Designing a minibinder against a bacterial NADH dehydrogenase

The target is a bacterial NADH dehydrogenase, possibly a single domain of it: MEQLVVEICAGTSCYLLGSQDLIDALETLPPDKRSKIDLRGITCLKACGHGPNVRIKGVVLSNMTPDRLLQAIEDNL

The starting binder is: SNIFYDVIVEDLEENVGLTKEEVEKSLKLLIEGKADKDDLVEYFKKKNPELSTEEAEIQAKALEVFAKDLQN

Predicted starting complex, target first:
Amino acid sequence: MEQLVVEICAGTSCYLLGSQDLIDALETLPPDKRSKIDLRGITCLKACGHGPNVRIKGVVLSNMTPDRLLQAIEDNL
Amino acid sequence: SNIFYDVIVEDLEENVGLTKEEVEKSLKLLIEGKADKDDLVEYFKKKNPELSTEEAEIQAKALEVFAKDLQN
């Protein structure tokens, strides 16, 4: 089974901007969807001032919210 | 929750100049209630004198919030 890799910036600044809220949102997914996601932490992606940042399929997404993240995941599953 | 640990340590090493051991000691003090955010701000500014108060507060607050998250 191929998993979607979701990389969340976990640096100190992004952490305060709400990276944990992004993790919490992913953990609300039903188990069948959550199991398709490979969640990883990464350092800042040179866009710290526009965080929290996420990278999906090599594309950096800035100013992420729980809703934006869940939508981006749905669009890529 | 643990996906943040190594990344937060790495950022504190880069931004403040703490070693991993110093970060872990600071986390322990926060968890045990023996230090608070304001103690860490002063400590970080001593470790990196060029660190602005604002940056030191960001780093210290991040570690404080992370310490609380580890307890859950």
């Amino acid at each position: 089974m191929e998993q979607l890799v979701v990389e969340i910036c976990a640096g100190t600044s992004c952490y305060l901007l709400g990276s944990q809220d992004l993790i919490d949102a992913l953990e609300t997914l039903p188990p069948d969807k959550r199991s398709k996601i490979d969640l990883r932490g990464i350092t800042c992606l040179k866009a710290c001032g526009h965080g929290p940042n996420v990278r999906i399929k090599g594309v950096v997404l800035s100013n992420m919210t729980p809703d934006r993240l869940l939508q981006a995941i749905e669009d890529n599953l | 929750s643990n996906i943040f640990y190594d990344v937060i340590v790495e950022d504190l090493e880069e931004n403040v100049g703490l070693t991993k051991e110093e970060v872990e000691k600071s986390l322990k003090l926060l968890i045990e209630g023996k230090a608070d955010k304001d103690d860490l701000v002063e400590y970080f500014k001593k470790k990196n004198p060029e660190l602005s108060t604002e940056e030191a507060e960001i780093q210290a607050k991040a570690l404080e919030v992370f310490a609380k998250d580890l307890q859950n």

Every structure and binding outcome here is a computed prediction, with no experimental measurement behind it.

Step 1. Following the binder substitutions I3F, L12I and A62R, the complex is predicted to be less stable. Originally, the binder's Ile3 rests on target Ile23, Leu39 and Gly41, its Ala62 lies against target Thr12 and Leu16, and its Leu12 only grazes target Thr12. The variant has no reliable pose, so crowding by phenylalanine or arginine is only a possibility.

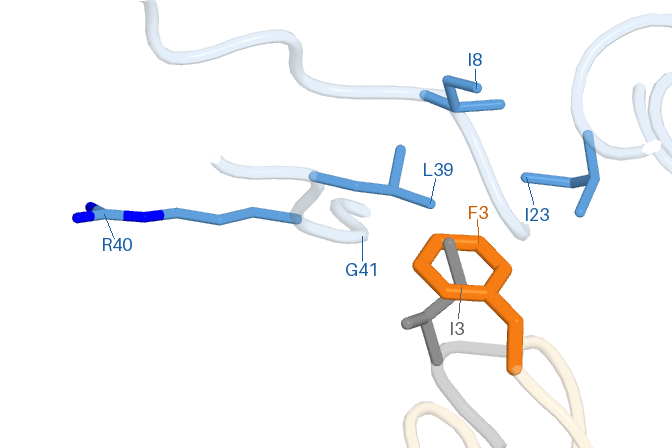
I3F beside target Ile23, Leu39 and Gly41, with the old side chain gray, the new one orange and target residues blue. Here and below, any dashes link polar atoms that lie close in one sampled model; the text counts only contacts that most of the models share.

Step 2. Applied to the starting binder, I8E, E10L and A62L are predicted to be detrimental to binding. They alter side chains that meet target Tyr15, Thr43 and the Thr12/Leu16 patch, respectively. The new contacts are uncertain, and either a charge beside the aromatic ring or bulk at binder position 62 could contribute.

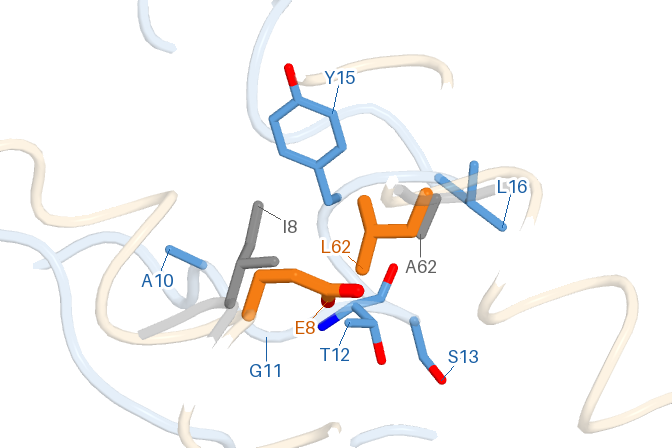
A62L and I8E, overlaid on the earlier pose, near target Thr12, Tyr15 and Leu16.

Step 3. The variant with D11E, Q59K and F66L is expected to bind far better. Binder Glu11 keeps aspartate's hydrogen bonds to the backbone and side chain of target Thr12, and packs against that residue instead of Gly11. Binder Lys59 loses glutamine's hydrogen bond to Thr12 but still touches it, while Leu66 keeps the packing on target Tyr15 and adds a hydrogen bond from its own backbone.

Elsewhere, binder Ile8 and Ile58 now reach target Thr12, and Ile58 also meets target Ser13. Glutamate's extra methylene may let both helices settle around the threonine, but the credit belongs to the substitutions jointly. All three carry forward as the best design so far.

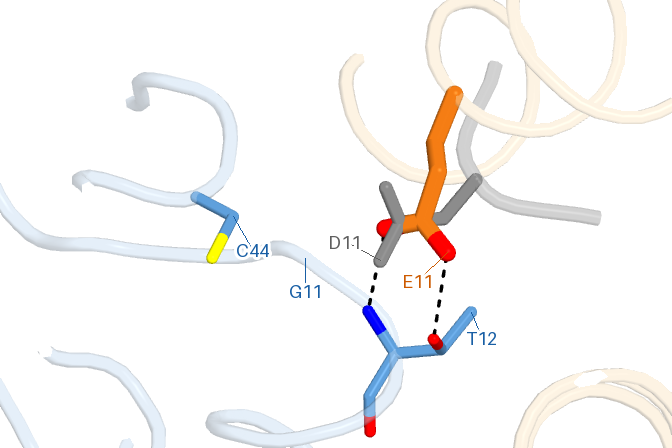
D11E beside target Gly11, Thr12 and Cys44.

Step 4. Relative to the best design so far, E10K, E11D and K59Q make a far poorer predicted binder. This undoes two substitutions beside target Thr12 and reverses the charge beside target Thr43, leaving no dependable pose. Binder Leu66 cannot preserve the gain here, though the reversions cannot be separated from the charge change.

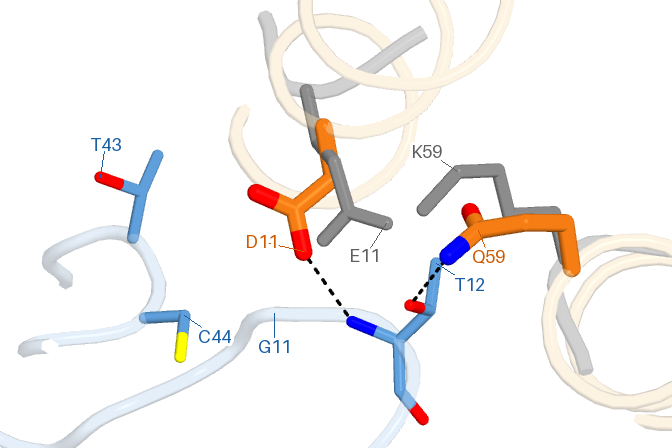
E11D and K59Q near target Gly11, Thr12 and Thr43.

Step 5. The combination F4M, I8V and E11F is computed to be strongly affinity-lowering. Beforehand, binder Phe4 covers target Ala10, Tyr15, Ser19, Gln20 and Ile23, and binder Ile8 touches target Thr12 and Tyr15. The new arrangement is unresolved. A phenylalanine side chain cannot make Glu11's hydrogen bonds, but the other substitutions may also cost packing.

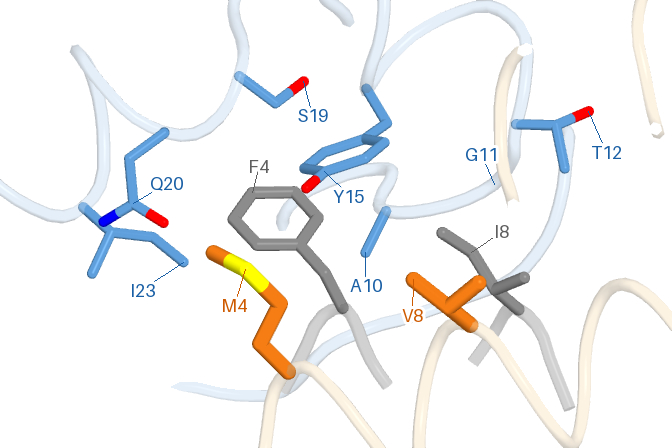
F4M and I8V, overlaid on the earlier pose, near target Thr12, Tyr15 and Ile23.

Step 6. Following E11Y alone, the modelled complex is far less stable. The binder's carboxylate accepts hydrogen bonds from both the backbone and the hydroxyl of target Thr12. Tyrosine gives no trustworthy pose, and its bulky ring and single hydroxyl probably cannot reproduce that geometry.

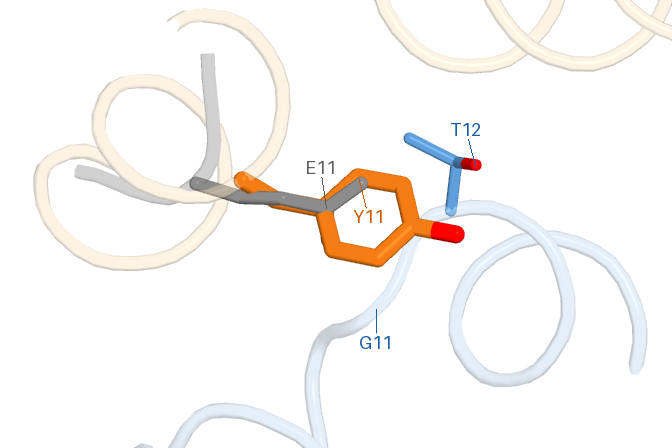
E11Y beside target Gly11 and Thr12.

Step 7. E11V is predicted to be highly detrimental to binding. Valine is short and nonpolar, with no side-chain acceptor for target Thr12, and the binder cannot be placed reliably. With both a large and a small replacement faring badly, glutamate's reach and polarity appear to matter.

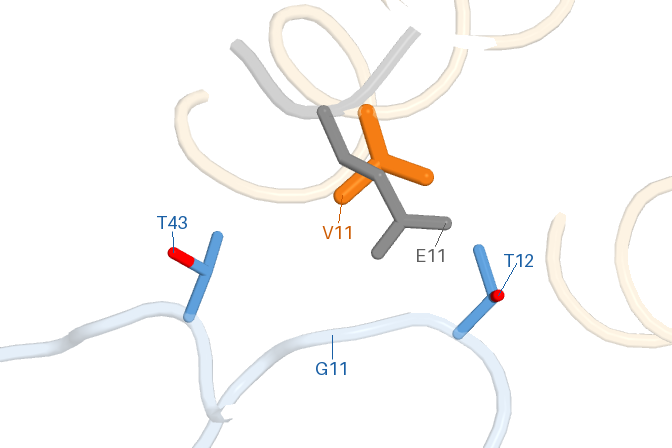
E11V beside target Gly11, Thr12 and Thr43.

Step 8. The variant with F4V, I58L and A62L is expected to bind far worse. It shrinks the side chain facing target Tyr15 and Ile23, moves a branch point beside target Thr12 and Ser13, and adds bulk against target Thr12 and Leu16. Without a credible pose, the loss cannot be assigned to one substitution.

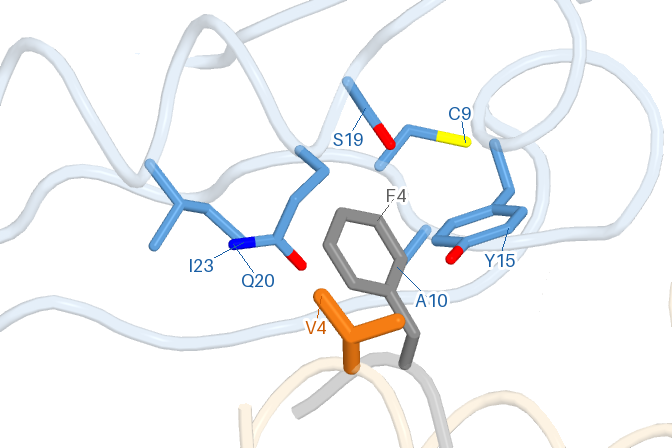
F4V among target Ala10, Tyr15, Ser19, Gln20 and Ile23.

Step 9. Relative to the best design so far, I8Y makes a much poorer predicted binder. Binder Ile8 fits against target Thr12 and Tyr15. The variant's contacts are uncertain, but a long, rigid aromatic side chain may not fit where a compact aliphatic one does.

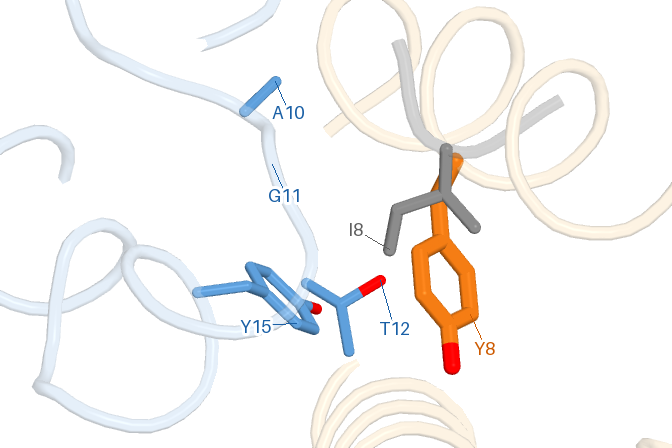
I8Y beside target Ala10, Gly11, Thr12 and Tyr15.

Step 10. I8D is computed to be strongly affinity-lowering. No convincing pose emerges. Aspartate would remove isoleucine's nonpolar packing on target Thr12 and Tyr15 and bring in a charge that is costly to bury. Together with I8Y, this suggests that the site selects for both shape and hydrophobicity.

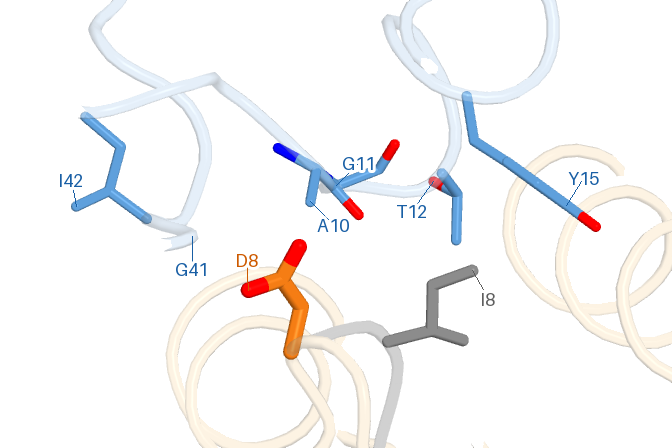
I8D, overlaid on the earlier pose, near target Gly11, Thr12 and Tyr15.

Step 11. Following A62M, the complex is predicted to be far less stable. The methyl of binder Ala62 already touches target Thr12 and Leu16, so methionine, which yields no reliable pose, probably lacks room. The earlier arginine and leucine variants agree with that reading, although they carry other substitutions too.

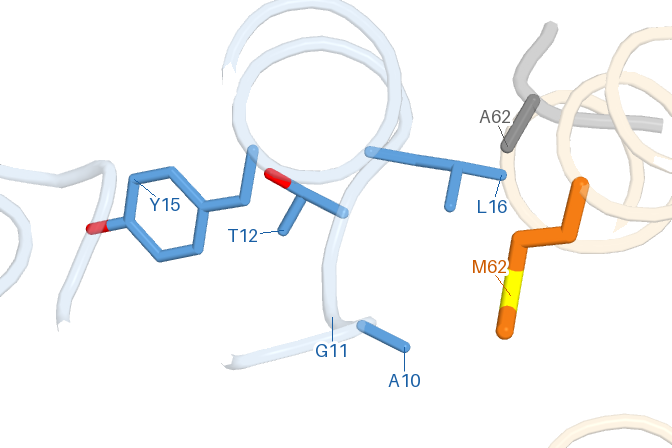
A62M beside target Thr12, Tyr15 and Leu16.

Step 12. Applied together, V7L, E10R and V65L are predicted to be highly detrimental. Binder Leu7 keeps target Ala10, Gly41 and Ile42 but loses Thr43, and binder Arg10 also leaves Thr43, finding no lasting partner. Binder Leu65 retains target Tyr15 but loses Leu16, while binder Ile3 slips off target Leu39. Larger side chains can thus give less contact, perhaps by disturbing how the helices sit.

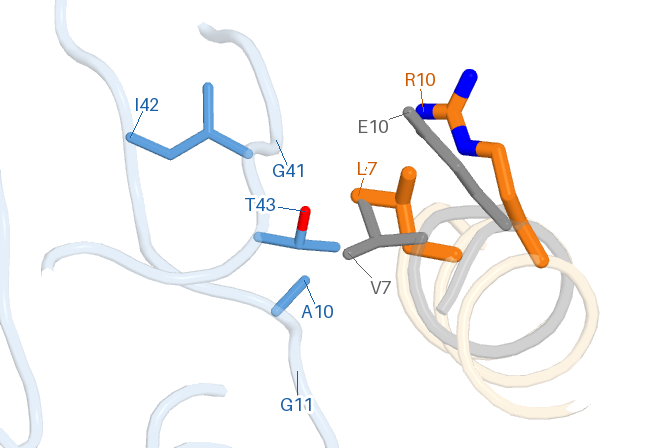
V7L and E10R near target Ala10, Gly41, Ile42 and Thr43.

Step 13. The F4P variant is expected to bind far better. Binder Pro4 keeps target Ala10, Tyr15 and Ile23 while giving up Ser19 and Gln20. Binder Ile8 gains target Gly11, and binder Leu66 loses its backbone hydrogen bond to target Tyr15. Proline is often tolerated in a helix's first turn, where its missing amide hydrogen matters little, but the contacts do not explain so large a gain. F4P joins the best design so far.

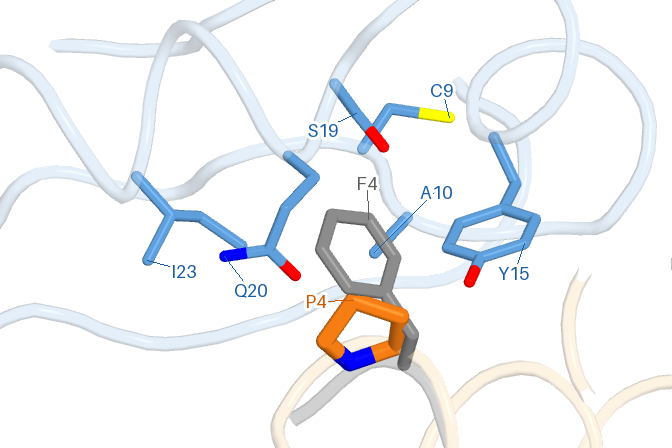
F4P among target Ala10, Tyr15, Ser19, Gln20 and Ile23.

Step 14. Relative to this design, K59Y makes a far poorer predicted binder. Tyrosine touches target Thr12 as lysine does, but binder Ile58 loses target Ser13. The ring may shift its neighbor, or the positive charge may matter; the small contact change leaves the cause open.

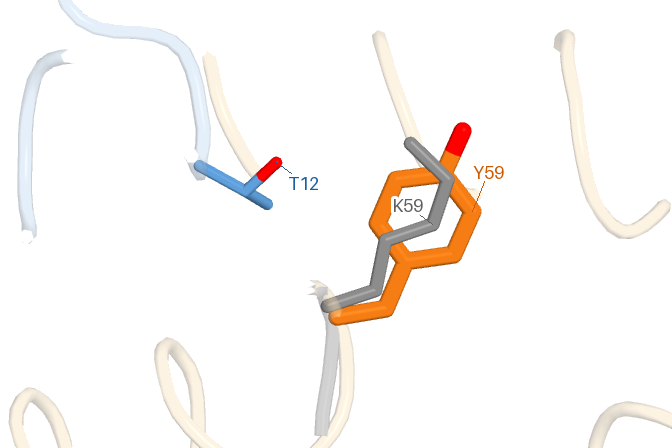
K59Y beside target Thr12.

Step 15. D69V is computed to be strongly affinity-lowering. Binder Asp69 forms a hydrogen bond with target Tyr15, which valine's side chain cannot replace. The variant's placement is uncertain, so blaming that lost bond remains an inference.

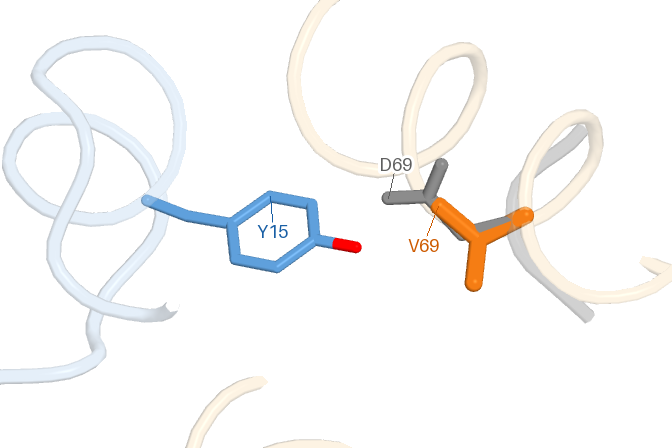
D69V, overlaid on the earlier pose, beside target Tyr15.

Step 16. Following D69L, the modelled complex is far less stable, again without a dependable pose. Leucine suits helices better than valine does, so poor helix formation is an unlikely common cause. Both substitutions deprive target Tyr15 of a polar partner, which seems the simpler explanation.

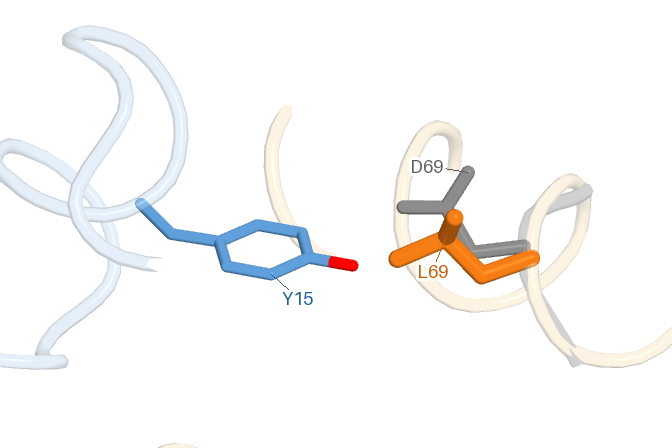
D69L, overlaid on the earlier pose, beside target Tyr15.

Step 17. A62I is predicted to be highly detrimental to binding. A branched side chain replaces the methyl against target Thr12 and Leu16, and no clear binding arrangement remains. As with methionine, the likely problem is excess bulk where the binder lies close to the target.

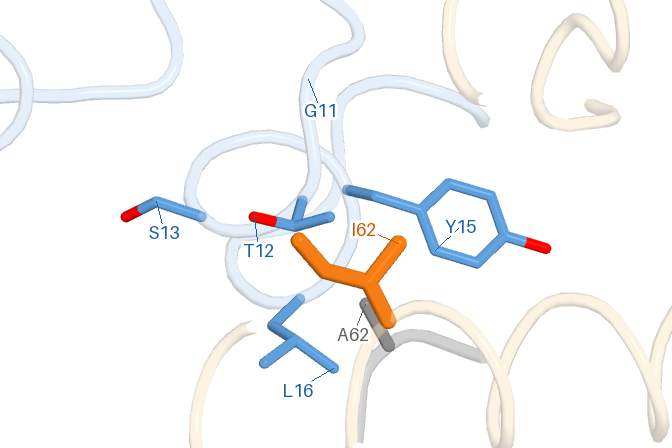
A62I beside target Thr12, Ser13, Tyr15 and Leu16.

Step 18. The P4I variant is expected to bind about the same. Binder Ile4 keeps target Ala10, Tyr15 and Ile23 and regains Ser19 and Gln20. The backbone hydrogen bond from binder Leu66 to target Tyr15 returns, while binder Ile8 loses target Gly11. These contacts resemble those seen with phenylalanine, so they do not reveal why proline and isoleucine fare better. Pro4 stays.

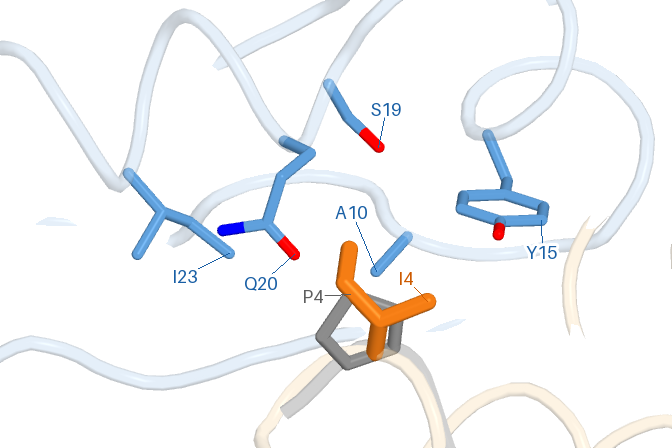
P4I among target Ala10, Tyr15, Ser19, Gln20 and Ile23.

Step 19. Relative to the best design so far, E10K, L40A and K59H make a far poorer predicted binder. Binder Glu10 and Lys59 touch target Thr43 and Thr12, respectively. Binder Leu40, in the third helix, has no persistent target contact, though shrinking it could weaken the fold. The variant cannot be placed reliably, and these effects cannot be separated.

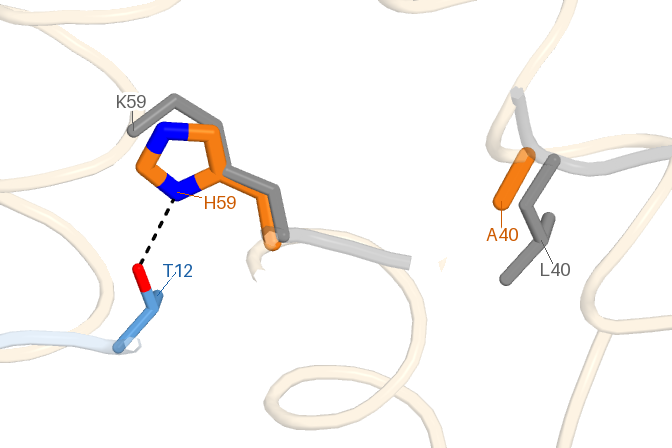
K59H and L40A, with target Thr12.

The best design overall carries F4P, D11E, Q59K and F66L, and is predicted to bind far better than the starting binder, with a confidently modelled interface. Its sequence is: SNIPYDVIVEELEENVGLTKEEVEKSLKLLIEGKADKDDLVEYFKKKNPELSTEEAEIKAKALEVLAKDLQN

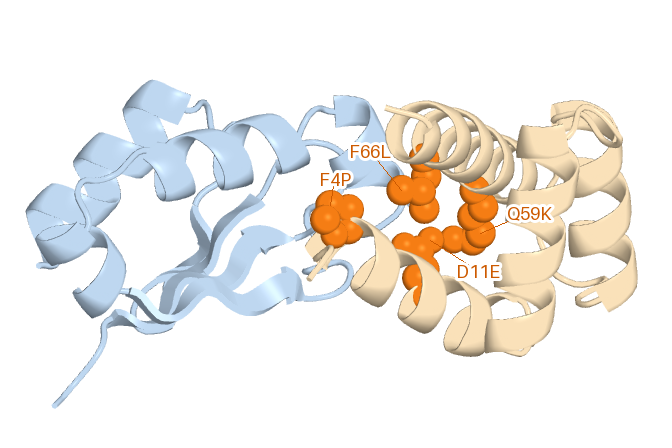
The whole final complex, with the target pale blue, the binder pale orange and the side chains changed by F4P, D11E, Q59K and F66L as orange spheres.

The predictions favor a binder whose first and fourth helices surround target Thr12 and Tyr15, giving each both a hydrogen-bond partner and nonpolar packing. The polar partners are binder Glu11 for Thr12 and Asp69 for Tyr15. On the binder's first helix, proline or isoleucine suits position 4 and isoleucine suits position 8, while Ile3, Val7 and Glu10 cover the target stretch from Leu39 to Thr43. On its fourth helix, the predictions favor a small alanine at 62 and lysine over tyrosine at 59, with Ile58, Lys61, Val65 and Leu66 supplying the surrounding packing.

They argue against bulk at binder position 62, tyrosine or aspartate at 8, and hydrophobic replacements for the carboxylates at 11 and 69. Enlarging the side chains at 3, 7 and 65 or replacing Glu10 also looks unfavorable, though that evidence comes only from combined substitutions.